# Side-chain swaps in an antibody Fv against a tautomerase-like protein

The antibody Fv covers a surface formed by a short helix, neighbouring loops and the C-terminal tail of a 4-oxalocrotonate tautomerase-like domain-containing protein from Alphaproteobacteria. All structures and binding outcomes here come from computation, not experiment.

Target sequence: MPHVMLHLAAGRSEAEKRRLADALADAVTAAIGSPADTISVAIEDVPMDDWPQFHRREIVARPALLFRPPGYTL

Starting Fv: VH: QVQLVQSGAEVKKPGASVKVSCKASGYDFDFFLINWMRQAPGQGLEWMGWIEAANGETTYADKFQGRVTFTLDTSISTAYMELSRLRSDDTAVYYCARGFKMGEIYFVLKWGQGTLVTVSS VL: DVVMTQSPLSLPVTLGQPASISCRSSQSLLNSIGLNMLHWYLQKPGQSPQLLIYLGQYRNWGVPDRFSGSGSGTDFTLKISRVEAEDVGVYYCMQALQTPATFGQGTKLEIK

Backbone model:
């Protein structure tokens, strides 16, 4: 029962986010074989003003969860 | 909520210096840049440089190099811009603005209310 | 330095009609990872500038969806699908690829 939570810097349309959610679900099926009906995808916008605090809280502070680190630092 | 509150208007004579303060609140001051811009009356915007709040490193536009100094007082979350050897064409509204860098990506986000500096003989 | 050229410099518009503002840079604003380092600001009368669109296309938090940004490389456009009275002010593009950061001349949007 995979659940994908994507935090995304704000500014994309709902249509773009729907396409992104579908692509993420397809990637989960392709990588680990989960049936489509078992996958849920949530997308939460983060205001760009809040990105540095989000980055510290969710990325820098949680290294054990980070399977793909960003190519940037703040 | 993010606020940048600048010091009040100043009237200066040519050759003097001015120091504008910019007090930040509503965010962790050390994570961000403070940018400085100016706008001459009836004119467009001009970038003067930034200071990195975490380490005090400065970048100045070449036009202002040697006349402008950015400083910080992190204990009160305040940035300062000092411009020396003032000329009449330095008359402008001076803005501070919160920004940050993320790798090669650079943002200028919330701006202060502006500080009018008038240079007249 | 990167030169930013806006057109038009003056834009009188009837309420409810669309508006379009062009910004051109003297060199490509694409960075090494394919992002357009261009931002749009609105300075309303008597106010400081506020961010509208970042990285050429993304609306800042709280910006109405009647605002959109498009373009890539050297040519960028800000569109307002339906102008409202609160949209009056001067619009600036800014390149954030290189220091010194540089602004366009501004486009003054006015209601006819």
């Amino acid at each position: 029962m995979p659940h994908v939570m994507l935090h995304l810097a704000a500014g994309r349309s709902e249509a773009e986010k729907r396409r992104l959610a579908d692509a993420l679900a397809d990637a989960v099926t392709a990588a680990i074989g989960s049936p489509a009906d078992t996958i849920s995808v949530a997308i939460e916008d983060v205001p760009m003003d809040d990105w540095p605090q989000f980055h510290r809280r969710e990325i820098v502070a949680r290294p054990a969860l980070l399977f793909r680190p960003p190519g940037y630092t703040l | 909520q993010v606020q940048l509150v600048q010091s009040g208007a100043e009237v200066k004579k040519p050759g003097a210096s001015v120091k504008v303060s910019c007090k930040a609140s509503g965010y962790d001051f050390d994570f961000f840049l403070i940018n400085w811009m100016r706008q001459a009356p009836g004119q467009g915007l001009e970038w003067m440089g930034w200071i990195e709040a975490a380490n005090g490193e400065t970048t100045y536009a070449d036009k202002f190099q040697g006349r402008v100094t950015f400083t910080l007082d992190t204990s009160i979350s305040t940035a300062y811009m000092e411009l020396s050897r003032l000329r009449s064409d330095d008359t402008a509204v001076y803005y501070c603005a919160r920004g940050f860098k993320m790798g090669e990506i650079y943002f200028v986000l919330k701006w202060g209310q502006g500080t009018l500096v008038t240079v007249s003989s | 330095d990167v030169v930013m050229t806006q057109s038009p410099l003056s834009l009188p518009v009837t309420l409810g009609q669309p508006a379009s503002i062009s910004c051109r840079s003297s060199q490509s604003l694409l960075n090494s990872i394919g992002l357009n380092m261009l931002h749009w600001y609105l300075q309303k009368p008597g106010q400081s500038p506020q961010l509208l669109i970042y990285l050429g296309q993304y609306r800042n938090w709280g910006v109405p969806d009647r605002f959109s940004g498009s373009g890539s490389g050297t040519d960028f456009t800000l569109k307002i699908s339906r102008v409202e009275a609160e949209d009056v002010g001067v619009y600036y593009c800014m390149q954030a690829l290189q220091t010194p950061a540089t602004f366009g001349q501004g486009t003054k949007l006015e209601i006819k």

Numbering is sequential along each chain. In the starting design, the heavy chain meets the target helix between M48 and R56 and the tail at Y72 and L74. The light chain covers the target loop from A10 to R12, along with P47 and M48. This design is the first running best, and each mutant is built on and compared with the running best.

## Heavy-chain Y27L and light-chain Y58E

With heavy-chain Y27L and light-chain Y58E, predicted affinity decreases. Heavy-chain Y27 only grazes target Q53, but light-chain Y58 lies against target G11 and R12 and hydrogen bonds to R12. Glutamate could pair with that arginine, yet may be unable to replace the ring's packing. The mutant has no reliable pose in which to check this.

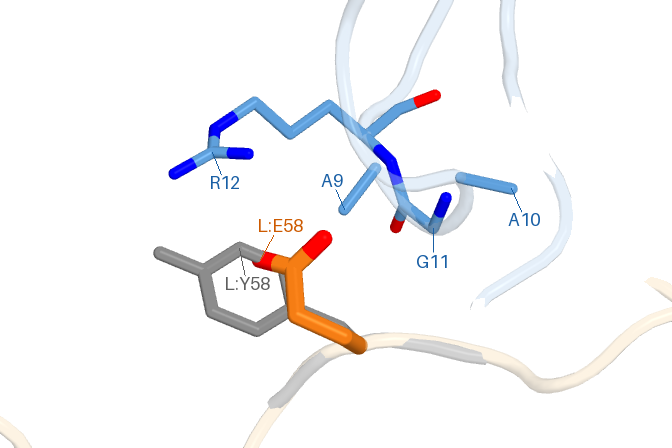
Light-chain Y58E is overlaid on the earlier pose near target A9 to R12, with the old side chain gray, the new one orange and target residues blue. Here and below, any dashes link polar atoms that lie close in one sampled model; only those that persist from model to model count as bonds in the text.

## Light-chain Y54F and R59N

The modelled interaction gets weaker with light-chain Y54F and R59N. Y54, a framework residue, hydrogen bonds to the backbone of target A10 and rests on M48, while R59 brushes target A10 and G11. Phenylalanine lacks the hydroxyl for that bond, a plausible cost, although the new contacts are uncertain.

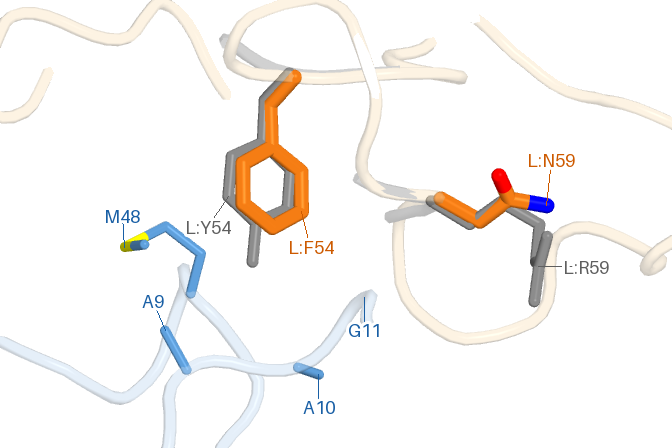
Light-chain Y54F and R59N are overlaid on the earlier pose beside target A9, A10, G11 and M48.

## Heavy-chain F107V and light-chain Y54I

The mutant carrying heavy-chain F107V and light-chain Y54I is predicted to bind worse. Both original rings contact target M48, and methionine generally sits well against aromatic faces. The mutant cannot be placed confidently, but the smaller, branched side chains probably cover M48 less well, and isoleucine cannot supply the hydrogen bond to A10.

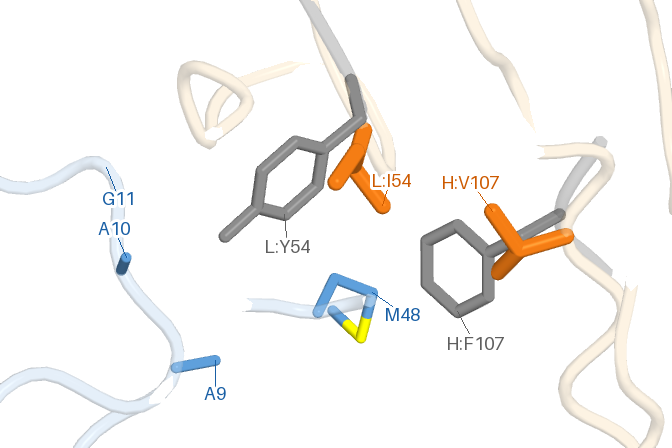
Light-chain Y54I and heavy-chain F107V appear with target A9, A10, G11 and M48.

## Heavy-chain M102W and light-chain R59T

Computed binding goes down with heavy-chain M102W and light-chain R59T. M102 lies against Y72 and L74 of the target tail, whereas R59 makes only marginal contact. A rigid indole may fit the tail less readily than flexible methionine, though no dependable structure shows a clash.

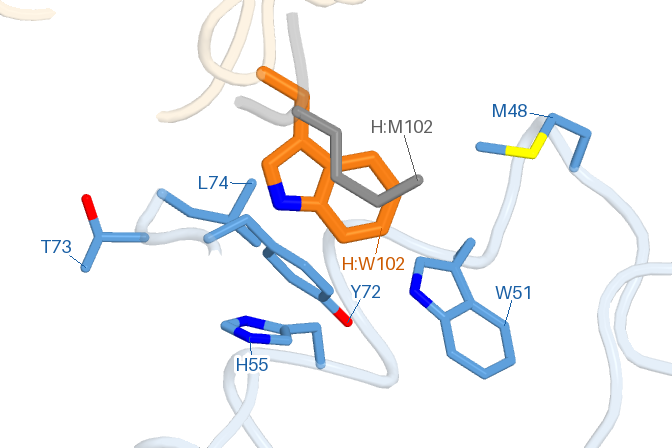
Heavy-chain M102W is shown among target M48, W51, H55 and Y72 to L74.

## Heavy-chain F31S and light-chain Y54F

Pairing heavy-chain F31S with light-chain Y54F makes the modelled interface deteriorate. The swaps remove a ring that rests on target R56 and the hydroxyl that bonds to target A10, and the resulting pose is unresolved. Both mutants with Y54F fare worse, which suggests that the hydroxyl matters, although neither isolates it.

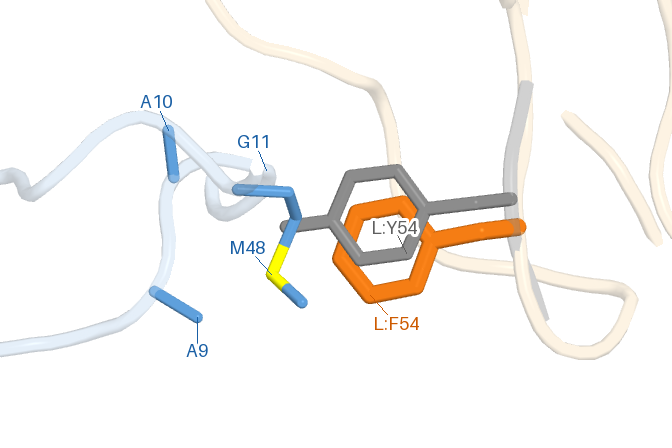
Light-chain Y54F is drawn beside target A9, A10, G11 and M48.

## Heavy-chain F32Y and light-chain R59I

With heavy-chain F32Y and light-chain R59I, predicted affinity increases. Y32 keeps the ring's contacts with target P52 and Q53 and adds hydrogen bonds to Q53 and the backbone of D49. I59, like the arginine before it, only skims target A10 and G11. The added hydroxyl is the likelier contributor, since it finds polar partners without sacrificing packing, but the effects are not separated. Both swaps enter the running best.

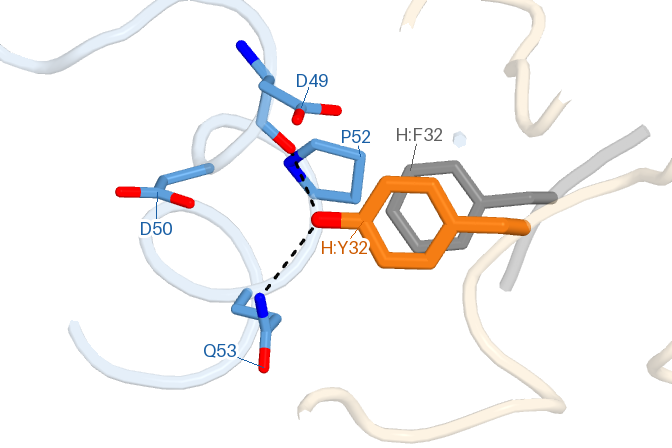
Heavy-chain F32Y is shown with target D49, D50, P52 and Q53.

## Heavy-chain F107L and light-chain Y54I

Heavy-chain F107L with light-chain Y54I is predicted to bind much worse. The two rings on target M48 again become aliphatic, and the hydroxyl that reaches A10 disappears. No trustworthy pose emerges, but the result suggests that hydrophobicity alone is insufficient at this pair of positions.

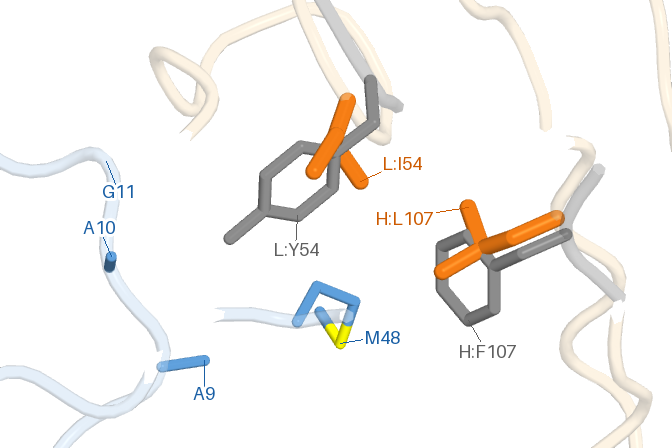
Light-chain Y54I and heavy-chain F107L appear beside target A9, A10, G11 and M48.

## Heavy-chain F31Y and light-chain Y54D

The modelled interaction gets far weaker with heavy-chain F31Y and light-chain Y54D. In the running best, F31 contacts target Q53 and R56, and tyrosine retains its ring. Y54D is more drastic, putting a short, charged side chain where a ring lay on target M48. That may explain the loss, though the new arrangement is unknown.

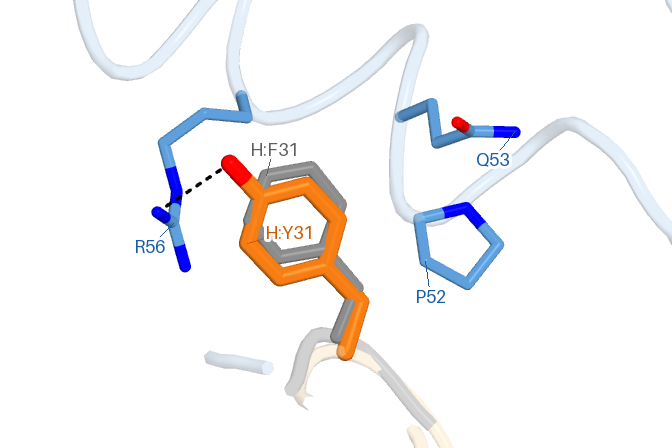
Heavy-chain F31Y is drawn with target P52, Q53 and R56.

## Heavy-chain F100R and light-chain I59Y

After heavy-chain F100R and light-chain I59Y, computed binding goes down sharply. F100 occupies a nonpolar patch formed by target M48, P52 and L74, while I59 is peripheral. Burying arginine's charge in that patch would probably be costly, but the mutant's pose is too uncertain to confirm this.

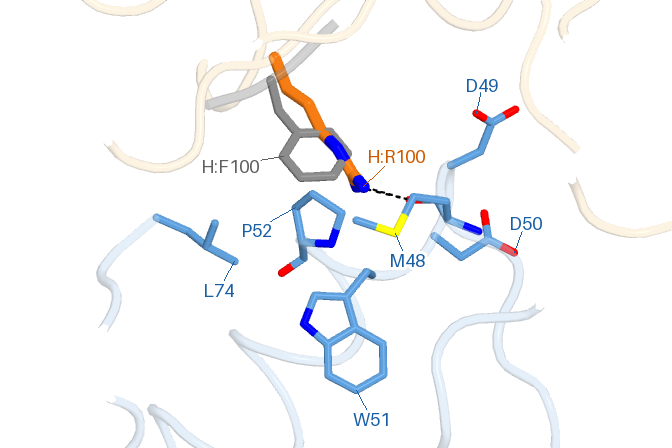
Heavy-chain F100R appears among target M48 to P52 and L74.

## Heavy-chain F31Q and M102Y

Predicted affinity decreases with heavy-chain F31Q and M102Y. One swap removes the ring against target Q53 and R56, and the other introduces a ring where methionine meets target Y72 and L74. The new contacts cannot be assigned, but as with M102W, the tail may accommodate an aromatic side chain poorly.

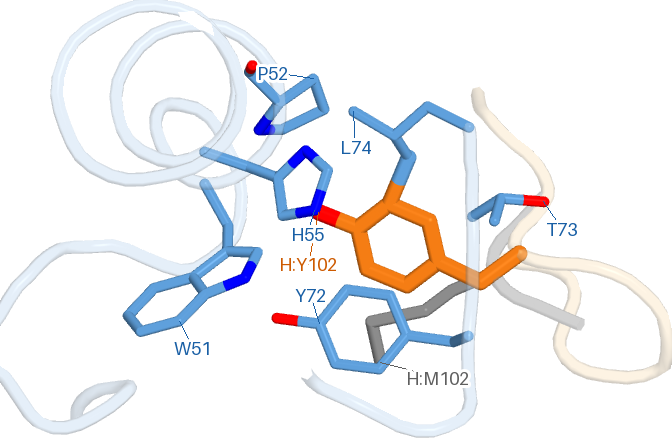
Heavy-chain M102Y is shown with target W51, P52, H55 and Y72 to L74.

## Heavy-chain Y32Q and M102W

With heavy-chain Y32Q and M102W, the modelled interface deteriorates greatly. Y32 provides both packing and hydrogen bonds across target D49, P52 and Q53. Glutamine can form hydrogen bonds but has no ring to lay against proline. Without a reliable pose, a reasonable inference is that this loss compounds a poor tryptophan fit at the target tail.

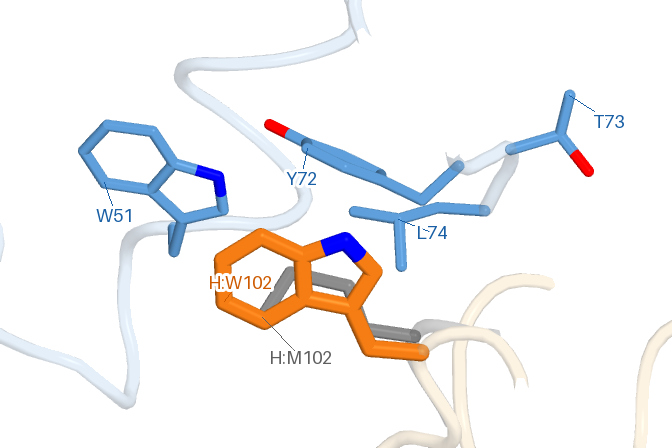
Heavy-chain M102W is drawn beside target W51, Y72, T73 and L74.

## Heavy-chain F31Q and E52R

The modelled interaction gets stronger with heavy-chain F31Q and E52R. Q31 retains contact with target Q53 and R56, and also meets P52 and hydrogen bonds to its backbone. Nearby, the heavy-chain D28 backbone gains a hydrogen bond to target Q53, and heavy-chain D30 forms a salt bridge with R56.

Heavy-chain position 52 has no stable target contact before or after, so contacts do not explain any part it plays. Because F31Q also appears in the unfavorable pairing with M102Y, the accompanying swap matters. F31Q and E52R both join the running best.

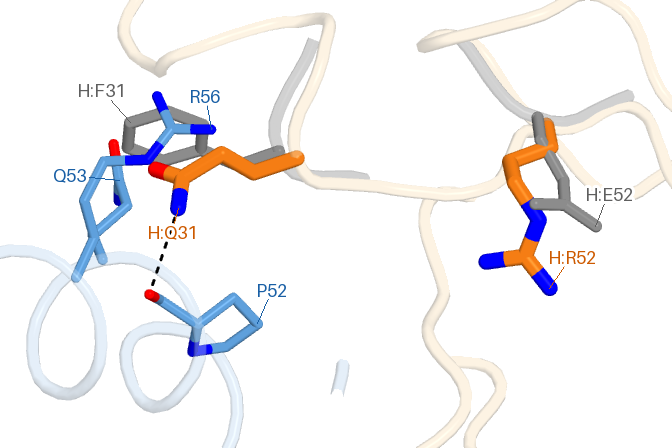
Heavy-chain F31Q and E52R appear with target P52, Q53 and R56.

## Heavy-chain Q31V and M102I

Heavy-chain Q31V and M102I bring a large decrease in predicted affinity. V31 still touches target P52 and R56 but loses the hydrogen bond to P52 and the contact with Q53. I102 remains on target Y72 and L74, yet heavy-chain F100 loses L74 and heavy-chain G103 loses its backbone bond to target T73. Branching near the backbone may shift this loop. New salt bridges from heavy-chain D28 and R98 to target R56 and D50, respectively, do not compensate.

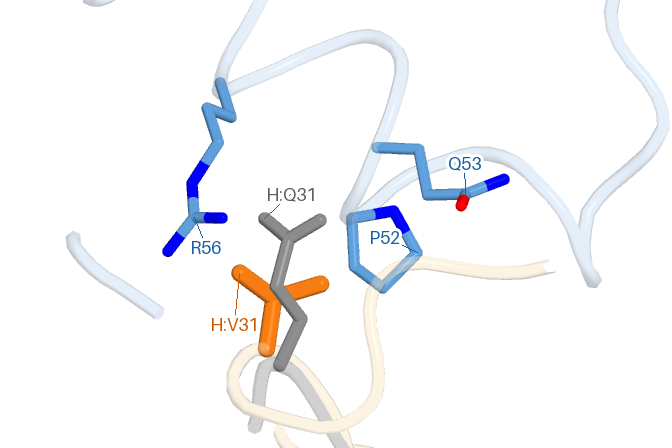
Heavy-chain Q31V is shown beside target P52, Q53 and R56.

## Heavy-chain R98F and F107P

The mutant with heavy-chain R98F and F107P is predicted to bind far worse. R98 hydrogen bonds to the backbone of target D49, whereas F98 makes no lasting contact. P107 scarcely reaches target M48, which the ring had covered. Heavy-chain D28, Q31 and Y32 also lose contacts with target Q53, suggesting a wider disturbance that outweighs new packing by heavy-chain L109 and K110.

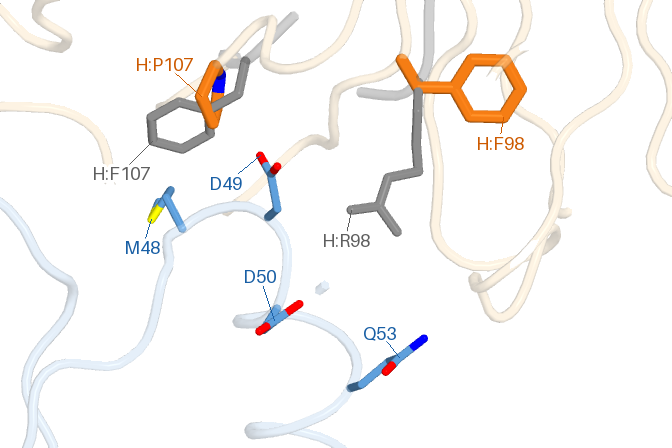
Heavy-chain R98F and F107P are drawn with target M48, D49, D50 and Q53.

## Heavy-chain Y32K and G103R

Computed binding goes down with heavy-chain Y32K and G103R. K32 keeps none of tyrosine's contacts with target D49, P52 and Q53. R103 only brushes target G71 and Y72, giving up glycine's backbone bond to T73. That bond may require a conformation or close approach that glycine allows more easily.

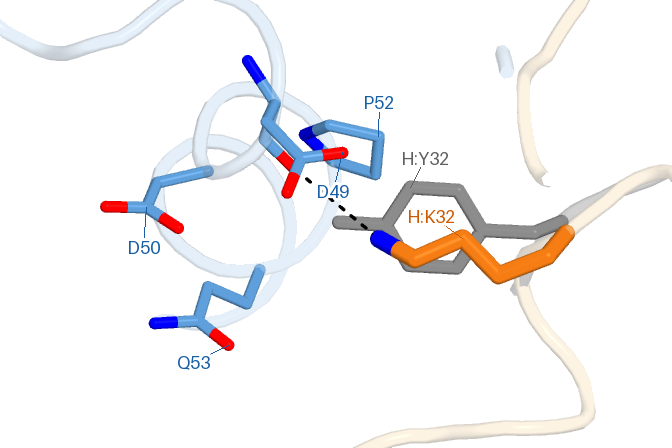
Heavy-chain Y32K appears beside target D49, D50, P52 and Q53.

## Heavy-chain D28Y and light-chain Y58N

With heavy-chain D28Y and light-chain Y58N, the modelled interaction gets weaker. Y28 preserves both the packing and the backbone hydrogen bond to target Q53. N58, however, hardly reaches target A10 to R12 and loses the hydrogen bond to R12. Together with the Y58E mutant, this points to a role for tyrosine's reach and flat surface.

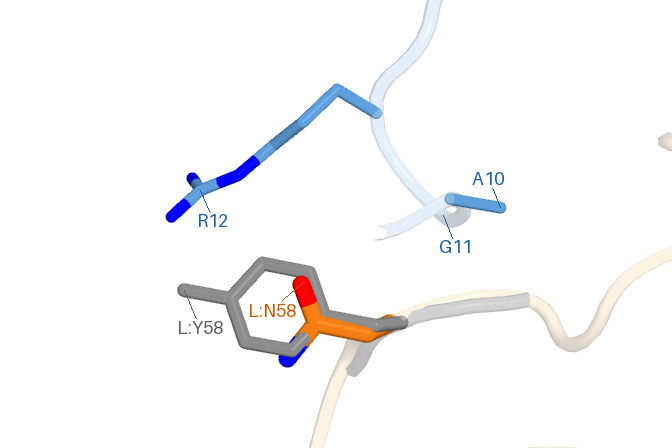
Light-chain Y58N is shown with target A10, G11 and R12.

## Heavy-chain Q31D and L109G

The modelled interface improves with heavy-chain Q31D and L109G. D31 trades glutamine's contacts with target P52 and Q53 for a salt bridge to R56. Heavy-chain D28 also pairs with R56, while heavy-chain D30 lets go of it. G109 gives up most of leucine's contact with target D49, but heavy-chain F100 now reaches D49 and heavy-chain R98 gains a salt bridge to target D50. Better charge pairing and extra room for the loop could both contribute. Both swaps are retained.

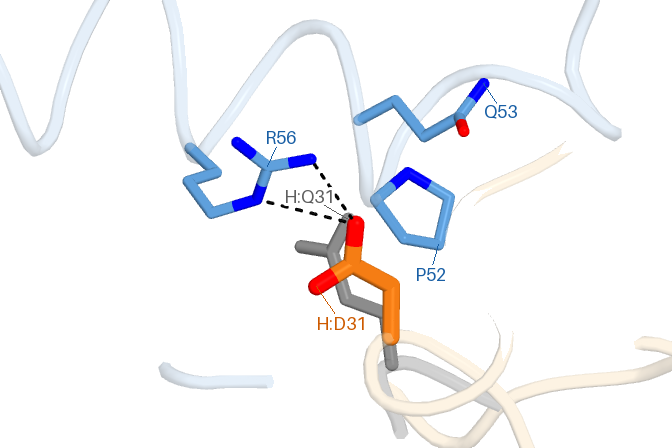
Heavy-chain Q31D is drawn beside target P52, Q53 and R56.

## Heavy-chain F31D, F32Y, E52R and L109G with light-chain R59I

The best design overall carries these five swaps and is predicted to bind far better than the start. Its interface is modelled with moderate confidence.

Final Fv: VH: QVQLVQSGAEVKKPGASVKVSCKASGYDFDDYLINWMRQAPGQGLEWMGWIRAANGETTYADKFQGRVTFTLDTSISTAYMELSRLRSDDTAVYYCARGFKMGEIYFVGKWGQGTLVTVSS VL: DVVMTQSPLSLPVTLGQPASISCRSSQSLLNSIGLNMLHWYLQKPGQSPQLLIYLGQYINWGVPDRFSGSGSGTDFTLKISRVEAEDVGVYYCMQALQTPATFGQGTKLEIK

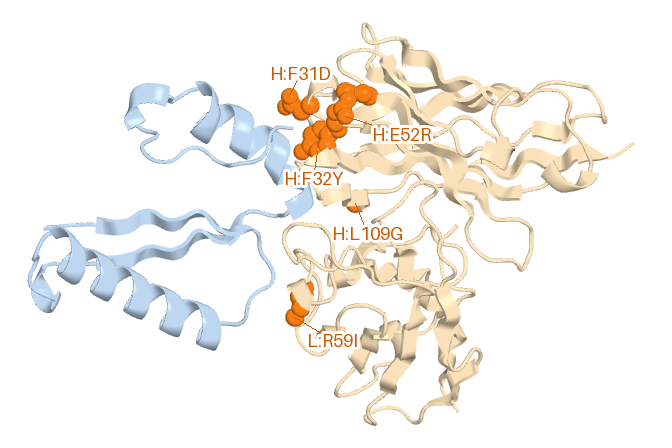
The whole final complex shows the target in pale blue, the binder in pale orange and side chains that differ from the start as orange spheres.

Because every mutant carries two swaps, preferences at single positions are inferences. The predictions favor aromatic rings around target M48, supplied by heavy-chain F100 and F107 and light-chain Y54. They favor tyrosine where a ring can pack while its hydroxyl bonds: heavy-chain 32 on the target helix, and light-chain 54 and 58 on the A10 to R12 loop.

Along the helix, the predictions favor complementary charges, with heavy-chain D28 and D31 facing target R56 and heavy-chain R98 facing target D49 and D50. At the target tail, they favor flexible methionine at heavy-chain 102 and glycine at 103. The swaps they disfavor are those that strip the interface tyrosines of ring or hydroxyl, put charge or smaller side chains around target M48, remove the arginine at heavy-chain 98, or place aromatic or branched residues at heavy-chain 102.